The target was a bacterial RES domain-containing protein.

Target sequence: MIFHRCFAWDRSTATGTEGGALWFARAYQGDGRHDNPDAYGCLYLAEQAVSAVVEQLARFRGSVLVPQVLVRRGLPLALATIELVGRPRIVDLDEPAVLAANALRPSRVATRRRDVTQPQALGLYRRGAAGIRWWSTFESLWTNVTVFDRVADRLRVGKVRHLRVDDPTVREAADVLGIAPA

Starting minibinder sequence: FPELETLDEEEIDGYLVIASKNSDGELVALVYKDGEMIDTLELDSENYWEEFKEKYKERKKKYKR

Folding the sequences together gives this model.
Amino acid sequence: MIFHRCFAWDRSTATGTEGGALWFARAYQGDGRHDNPDAYGCLYLAEQAVSAVVEQLARFRGSVLVPQVLVRRGLPLALATIELVGRPRIVDLDEPAVLAANALRPSRVATRRRDVTQPQALGLYRRGAAGIRWWSTFESLWTNVTVFDRVADRLRVGKVRHLRVDDPTVREAADVLGIAPA
Amino acid sequence: FPELETLDEEEIDGYLVIASKNSDGELVALVYKDGEMIDTLELDSENYWEEFKEKYKERKKKYKR
Repeated sequence: MIFHRCFAWDRSTATGTEGGALWFARAYQGDGRHDNPDAYGCLYLAEQAVSAVVEQLARFRGSVLVPQVLVRRGLPLALATIELVGRPRIVDLDEPAVLAANALRPSRVATRRRDVTQPQALGLYRRGAAGIRWWSTFESLWTNVTVFDRVADRLRVGKVRHLRVDDPTVREAADVLGIAPA
Repeated sequence: FPELETLDEEEIDGYLVIASKNSDGELVALVYKDGEMIDTLELDSENYWEEFKEKYKERKKKYKR
């Protein structure tokens, strides 16, 4: 399975540390949709490259696409392809049978309330899930995957590229978010 | 910062921090050093300076590289 991640890249560091594409930033987690740092670390991946970039640019919604929107902690944003090897169990929250099998209601899955979504993720993790497939809040046809650190050794980094304001994927993400061209 | 609403600013440890709001009303802290924006942090609470200072403790260790 191939995914995308937009992240602040330091090409001089190992992939599993800060600045790397596979850094499980557990110490900074707690506010994310599926964060439970007392139990696990996780990564947020996207099935579409544009969705990965949208997640990183959303804080600038309504602003202007200047180069500074592509910087985090003094590092440039990059886009990586990430392969999840094998067939680990990804729980698909868009499947009614999966919701029923896990005693989940569609209305409680489609919420933005972290006090609802985080316990759901913890329950799935404890039942052995490798990750959770869910949909983007920005575009209903885009899908995201939360991957738990129990399968960190099944992740492979493919190509990584720095993002610039003229990158077509960056421009598409900005258009979705109402970030005006400079 | 273009089209972000400036709410307040503080100088912390030689960094200029500007608390801002985007067009959806979401809070973001912009962190500057020597006139250059080096980081941004999303903020979720109305007590955003307290939240910033908690999140900033771990992040500032990275700024000195």

All structures and effects on binding described here were computed, not measured.

The first trial's variant, I38V/K62E, showed much poorer predicted binding than the starting design. Binder Ile38, on strand 4, had formed backbone hydrogen bonds with target Arg73 and Gly74, which valine could in principle keep. Lys62, on the binder's helix, had made a salt bridge with target Glu18 and a hydrogen bond with Tyr28. Reversing that charge may have caused repulsion, but the variant could not be placed reliably on the target, and neither mutation was tested alone.

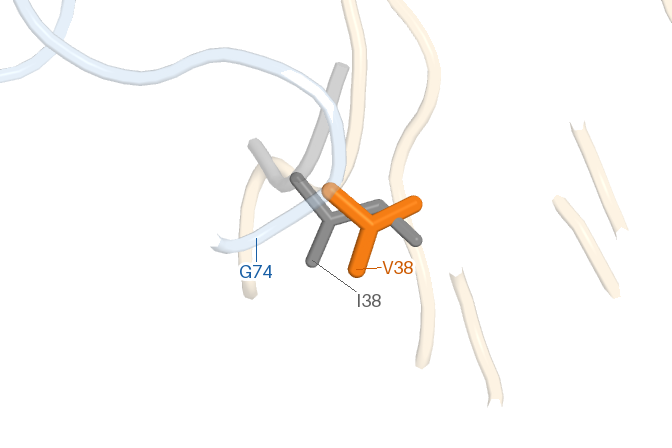
I38V overlaid on the earlier pose near target Gly74, with the old side chain gray, the new one orange and the target blue. Only one of the repeated predictions is pictured each time, with dashes for its possible hydrogen bonds; only those that persist from model to model count as bonds in the text.

The main point about L4Q was that it greatly weakened the modelled interaction. Leu4, in the binder's N-terminal loop, had rested against target Ser63. No dependable complex emerged with glutamine, whose polar amide may have been a poor substitute for leucine's nonpolar packing surface.

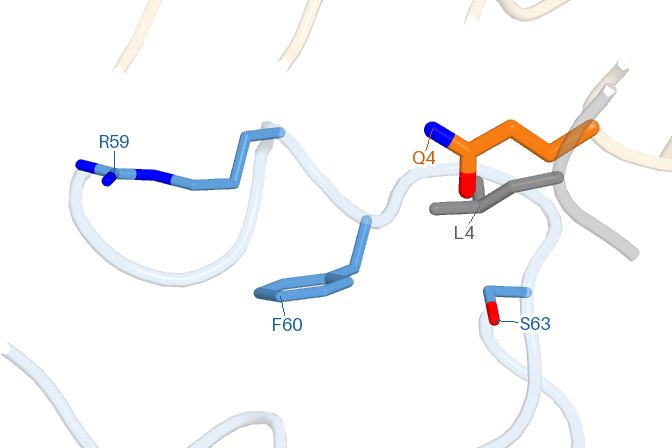
L4Q overlaid on the earlier pose, with target Arg59, Phe60 and Ser63.

Set against the running best, T40E fell far short in predicted binding. Binder Thr40, on strand 4, had hydrogen-bonded to target Arg59 and lain against Phe60. Although an acid can pair with arginine, glutamate was perhaps too long and too charged to sit beside the aromatic ring. Its own contacts remained uncertain.

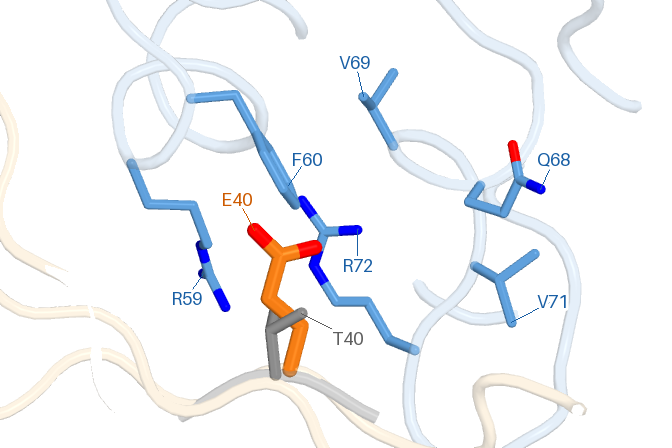
T40E on the earlier pose, with target residues including Arg59 and Phe60.

F1H seemed to diminish predicted affinity sharply. The binder's Phe1 had nestled among target Phe60, Val66, Gln68 and Val69, a largely hydrophobic patch. Histidine kept a ring, but a smaller and more polar one that probably covered this patch less well. The variant yielded no trustworthy binding geometry.

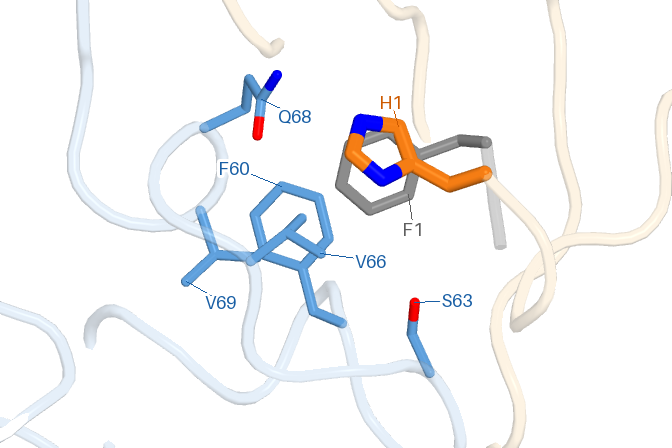
F1H on the earlier pose, with target Phe60, Ser63, Val66, Gln68 and Val69.

With D44K included, the binder was expected to underperform the running best. Asp44, in a binder loop, had sat near the like-charged target Asp31, so lysine offered attraction in place of repulsion. Yet the variant's position on the target was unresolved, and the old contact did not explain the loss. A single charge pair was a poor guide here.

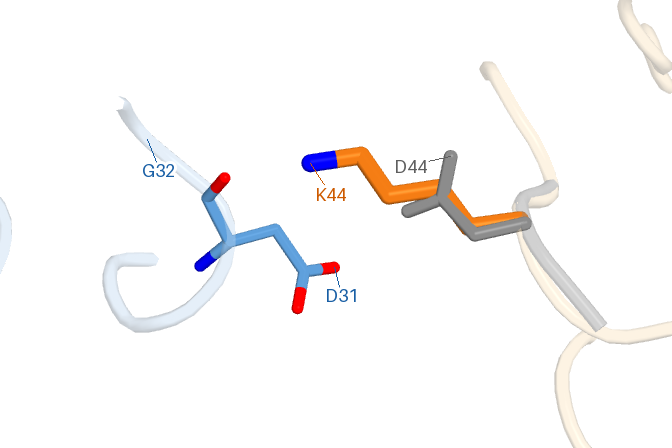
D44K superimposed on the earlier pose beside target Asp31 and Gly32.

The K55N/Y63E variant showed far poorer computed binding. On the binder's helix, Lys55 had formed a salt bridge with target Asp31, while Tyr63 had only grazed target Arg73. Neutral asparagine could not supply that bridge, and exchanging an aromatic ring for an acid may have disturbed the binder's own packing. No reliable complex was obtained, and the two effects could not be separated.

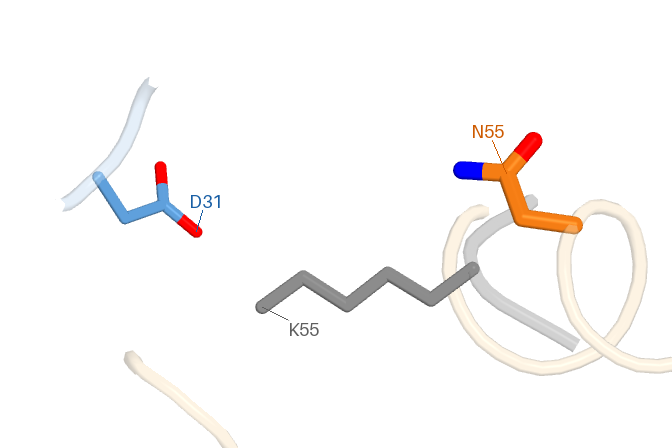
K55N superimposed on the earlier pose beside target Asp31.

The thing to know about V28W was that it severely weakened the predicted interaction. Val28, on binder strand 3, had leaned against target Arg59. Tryptophan's contacts could not be established, but its large double ring plausibly crowded a space that suited compact valine.

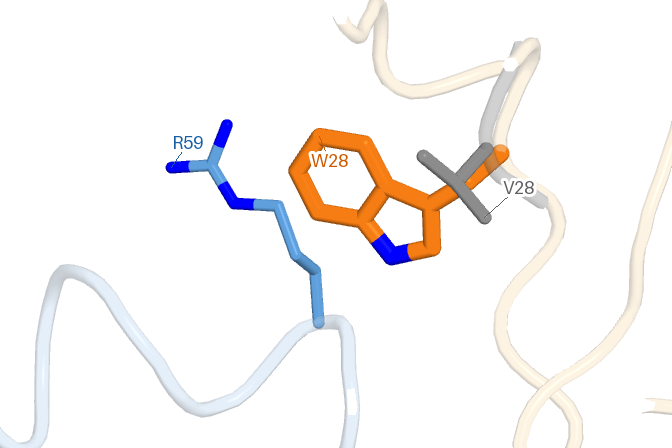
V28W with target Arg59.

In the computed comparison, S23Q underperformed the running best. Ser23, in a binder loop, had held the backbone of target Arg61 through both its own backbone and its hydroxyl. Glutamine can also form hydrogen bonds, but probably reached too far to reproduce this close arrangement. The modelling did not settle on a bound structure.

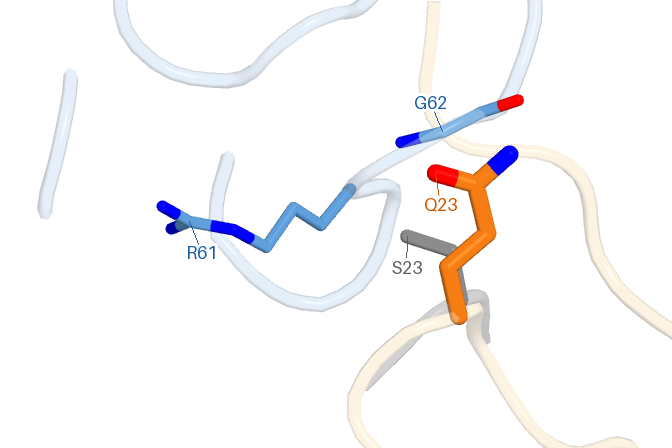
S23Q laid onto the earlier pose, with target Arg61 and Gly62.

P2I/R65V appeared to lower the modelled affinity. At one end of the binder, Pro2 had touched target Val64 and made a backbone hydrogen bond to Ser63. At the other, Arg65 had just brushed target Leu75. Losing proline's rigidity or arginine's charge could have mattered, but the paired mutations, which left the placement uncertain, did not reveal which.

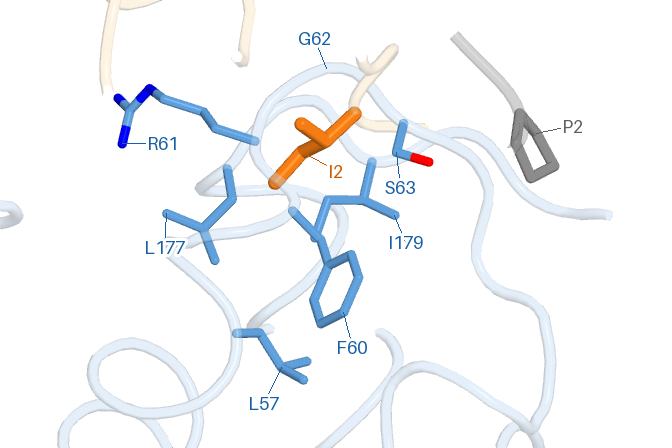
P2I laid onto the earlier pose, with target residues including Phe60, Arg61, Gly62 and Ser63.

A binder carrying M37P was predicted to trail the running best, still the starting design. Met37, on binder strand 4, had contacted target Gln68. Proline lacks both methionine's reach and a backbone amide hydrogen, so it may have distorted the strand just beside Ile38's pairing with the target. There was no convincing complex in which to check this.

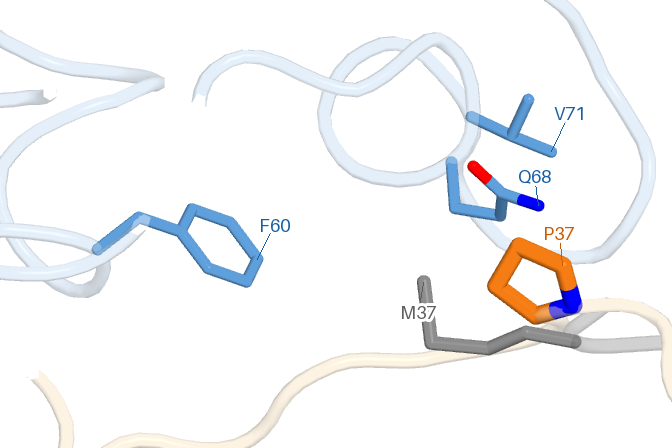
M37P with target Phe60, Gln68 and Val71.

The E3H variant showed much better predicted binding and became the running best. In the binder's N-terminal loop, Glu3 had only skimmed target Gly62, Ser63 and Val64, whereas histidine settled against Val64. Elsewhere, binder Asp44 gained packing and a salt bridge with target Arg114, although binder Lys55 lost its bridge to target Asp31 and binder Glu42 came near that same acid. Removing a charge beside an uncharged stretch of the target may have helped as much as adding the ring.

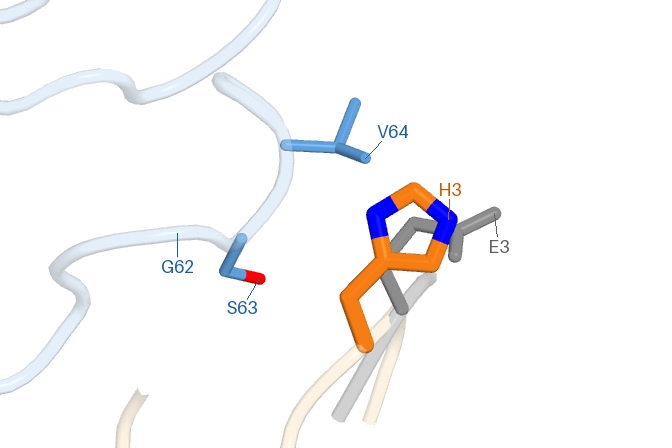
E3H with target Gly62, Ser63 and Val64.

What mattered about I12L/E42D, added on top of E3H, was that it greatly weakened the computed interaction. Ile12, on binder strand 1, had no lasting contact with the target. Glu42, on strand 4, had formed salt bridges with target Arg59, Arg112 and Arg114, plus a backbone hydrogen bond to Asp31. The shorter aspartate may have failed to reach those arginines, though the variant could not be positioned reliably and an effect of I12L on the fold remained possible.

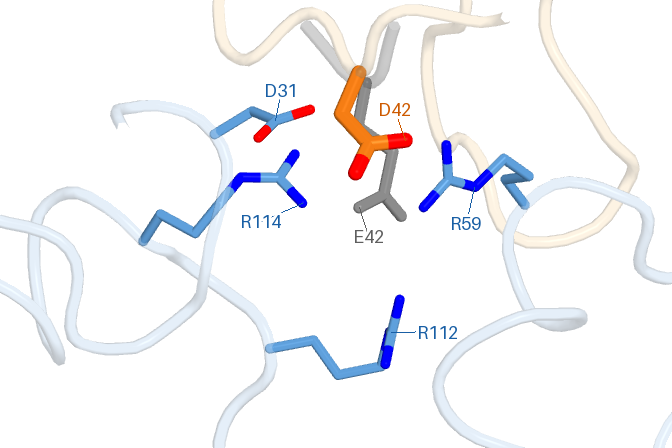
E42D on the earlier pose, with target Asp31, Arg59, Arg112 and Arg114.

Compared with the running best, V28I ranked lower in predicted binding. Isoleucine kept valine's contact with target Arg59 and also reached Phe60. However, binder Asn22 lost its hydrogen bond to the backbone of target Ala58, and binder Asp44 no longer lay against target Arg114. Near target Asp31, binder Lys55 regained its salt bridge while Glu51 replaced Glu42 as the nearby acid. Together with V28W, this suggested that extra bulk here unsettled the interface even when it added a contact.

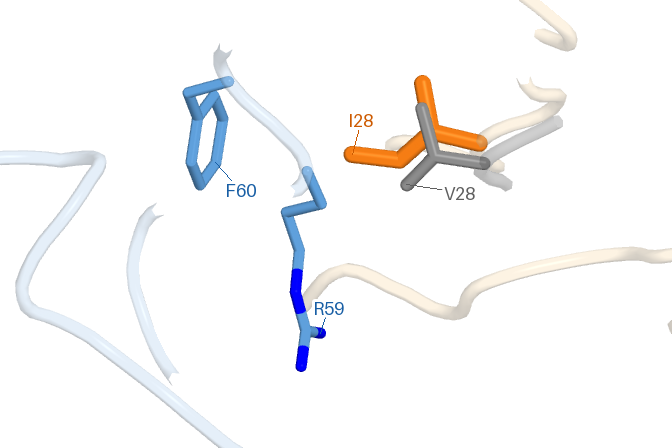
V28I with target Arg59 and Phe60.

D39E/R59H seemed to cut the computed affinity steeply. Binder Asp39, on strand 4, had rested against target Arg73 and hydrogen-bonded to its backbone. The binder's own Arg59, on the helix, had touched target Tyr28 and sat near the like-charged Arg73. Lengthening the acid may have spoiled the hydrogen bond, or histidine may have given up useful packing. Neither mutation was isolated, and the new contacts were unclear.

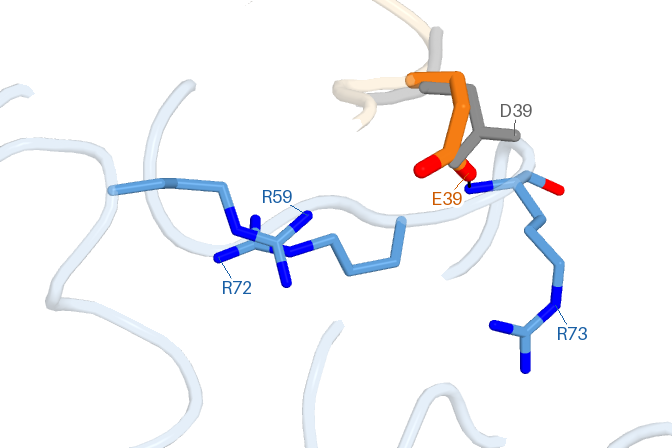
D39E with target Arg59, Arg72 and Arg73.

With K62F in place, the binder was predicted to outbind the running best by a wide margin, and this mutation was carried forward alongside E3H. The helix lysine had lain against target Glu18 and Tyr28, forming a salt bridge with the former. Phenylalanine gave up the bridge but kept both neighbours and added target Trp23 and Ala27. Binder Asp39 also gained packing and a hydrogen bond with target Tyr28, while binder Leu4 and Val28 lost contact with target Ser63 and Arg59, respectively. Covering the aromatic patch was apparently worth more than the charge pair.

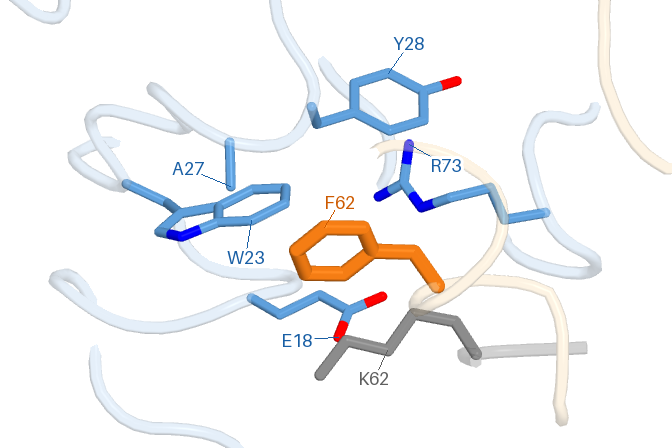
K62F with target Glu18, Trp23, Ala27, Tyr28 and Arg73.

The I38D/R65G variant showed much poorer modelled binding. Binder Asp38 kept isoleucine's backbone pairing with target Arg73 and extended it to Gly74. Glycine, however, lost the salt bridges that binder Arg65 had by then made with target Asp10 and Glu18, along with its contact with Leu75. Among other shifts, binder Met37 left target Phe60. The missing arginine offered one explanation, but aspartate, which is generally unfavorable in strands, could also have contributed.

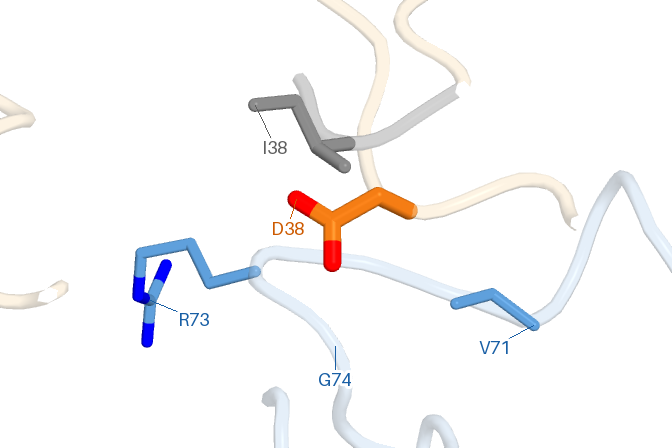
I38D with target Val71, Arg73 and Gly74.

The upshot of Y56L was that it weakened the predicted interaction. Neither tyrosine nor leucine at this binder helix position touched the target consistently. Even so, binder Asn22 lost contacts with target Ala58 and Arg61, and binder Glu26 stopped packing against target Arg112, while binder Leu4, Val28 and Ile38 gained contacts. The cause was presumably indirect, perhaps altered packing within the binder.

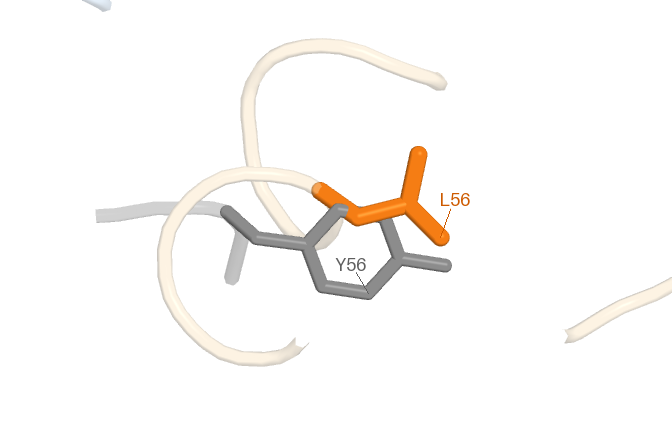
Y56L, with no target residue close enough to be drawn.

Against the running best, H3G/T40S came out ahead in predicted binding and was kept. Binder Gly3 gave up histidine's contact with target Val64 and only grazed Gly62 and Ser63. Binder Ser40 retained threonine's hydrogen bond to target Arg59 and contact with Phe60, while trading packing against Arg59 for a backbone hydrogen bond to it. Binder Leu4 now met target Phe60 and Ser63, and binder Val28 returned to target Arg59, although binder Phe1, Pro2 and Asp39 shed some contacts. A more flexible loop or a smaller strand residue may have eased the fit, but neither could be credited alone.

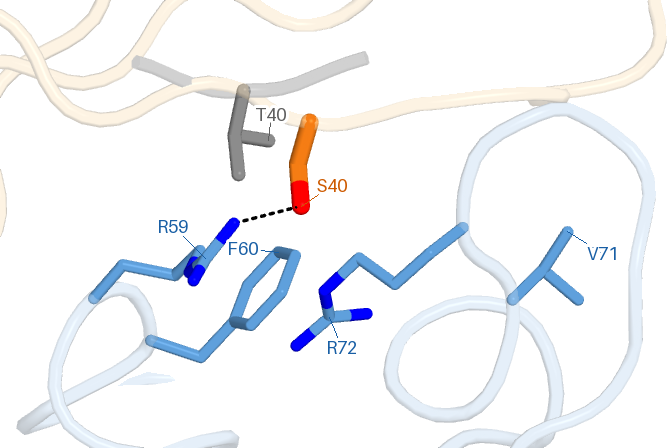
T40S with target Arg59, Phe60, Val71 and Arg72.

This last variant was the best overall. It differed from the start by E3G/T40S/K62F, had a confidently modelled interface and was predicted to bind far better.

Final sequence: FPGLETLDEEEIDGYLVIASKNSDGELVALVYKDGEMIDSLELDSENYWEEFKEKYKERKKFYKR

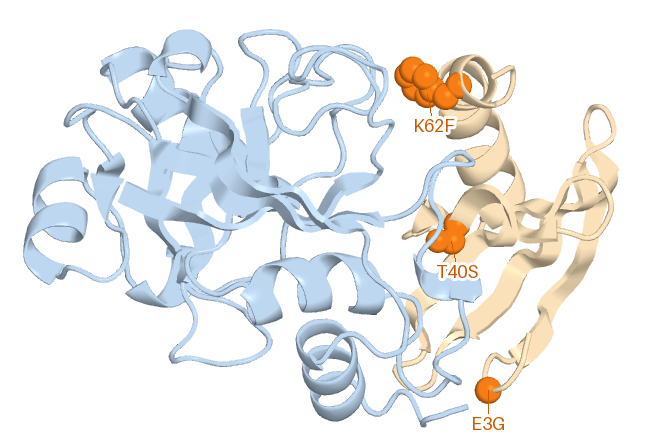
The whole final complex, with the target pale blue, the binder pale orange and the side chains that differ from the start as orange spheres.

Overall, the predictions favored nonpolar cover for two target patches: binder Phe1, supported by Leu4 and Met37, around target Phe60, and binder Phe62 against target Trp23 and Tyr28. They also favored close hydrogen bonding, with binder Asn22 and a short Ser23 holding the target backbone at Ala58, Arg59 and Arg61, and binder Ile38 and Asp39 holding it around Arg73. The best-ranked designs had a compact valine at binder position 28, a small hydroxyl side chain at 40, histidine or glycine instead of glutamate at 3, and tyrosine at 56. Long charged side chains on the binder completed the interface, with Glu42 reaching target Arg59 and Arg65 reaching target Glu18.

The predictions disfavored more polar replacements at binder positions 1 and 4, added bulk at 23 and 28, proline at 37, glutamate at 40 and lysine at 44. Acids at 38, 62 and 63, altered acid lengths at 39 and 42, and loss of the positive charges at 55 and 65 also looked best avoided, with less certainty because each was tested only alongside another mutation.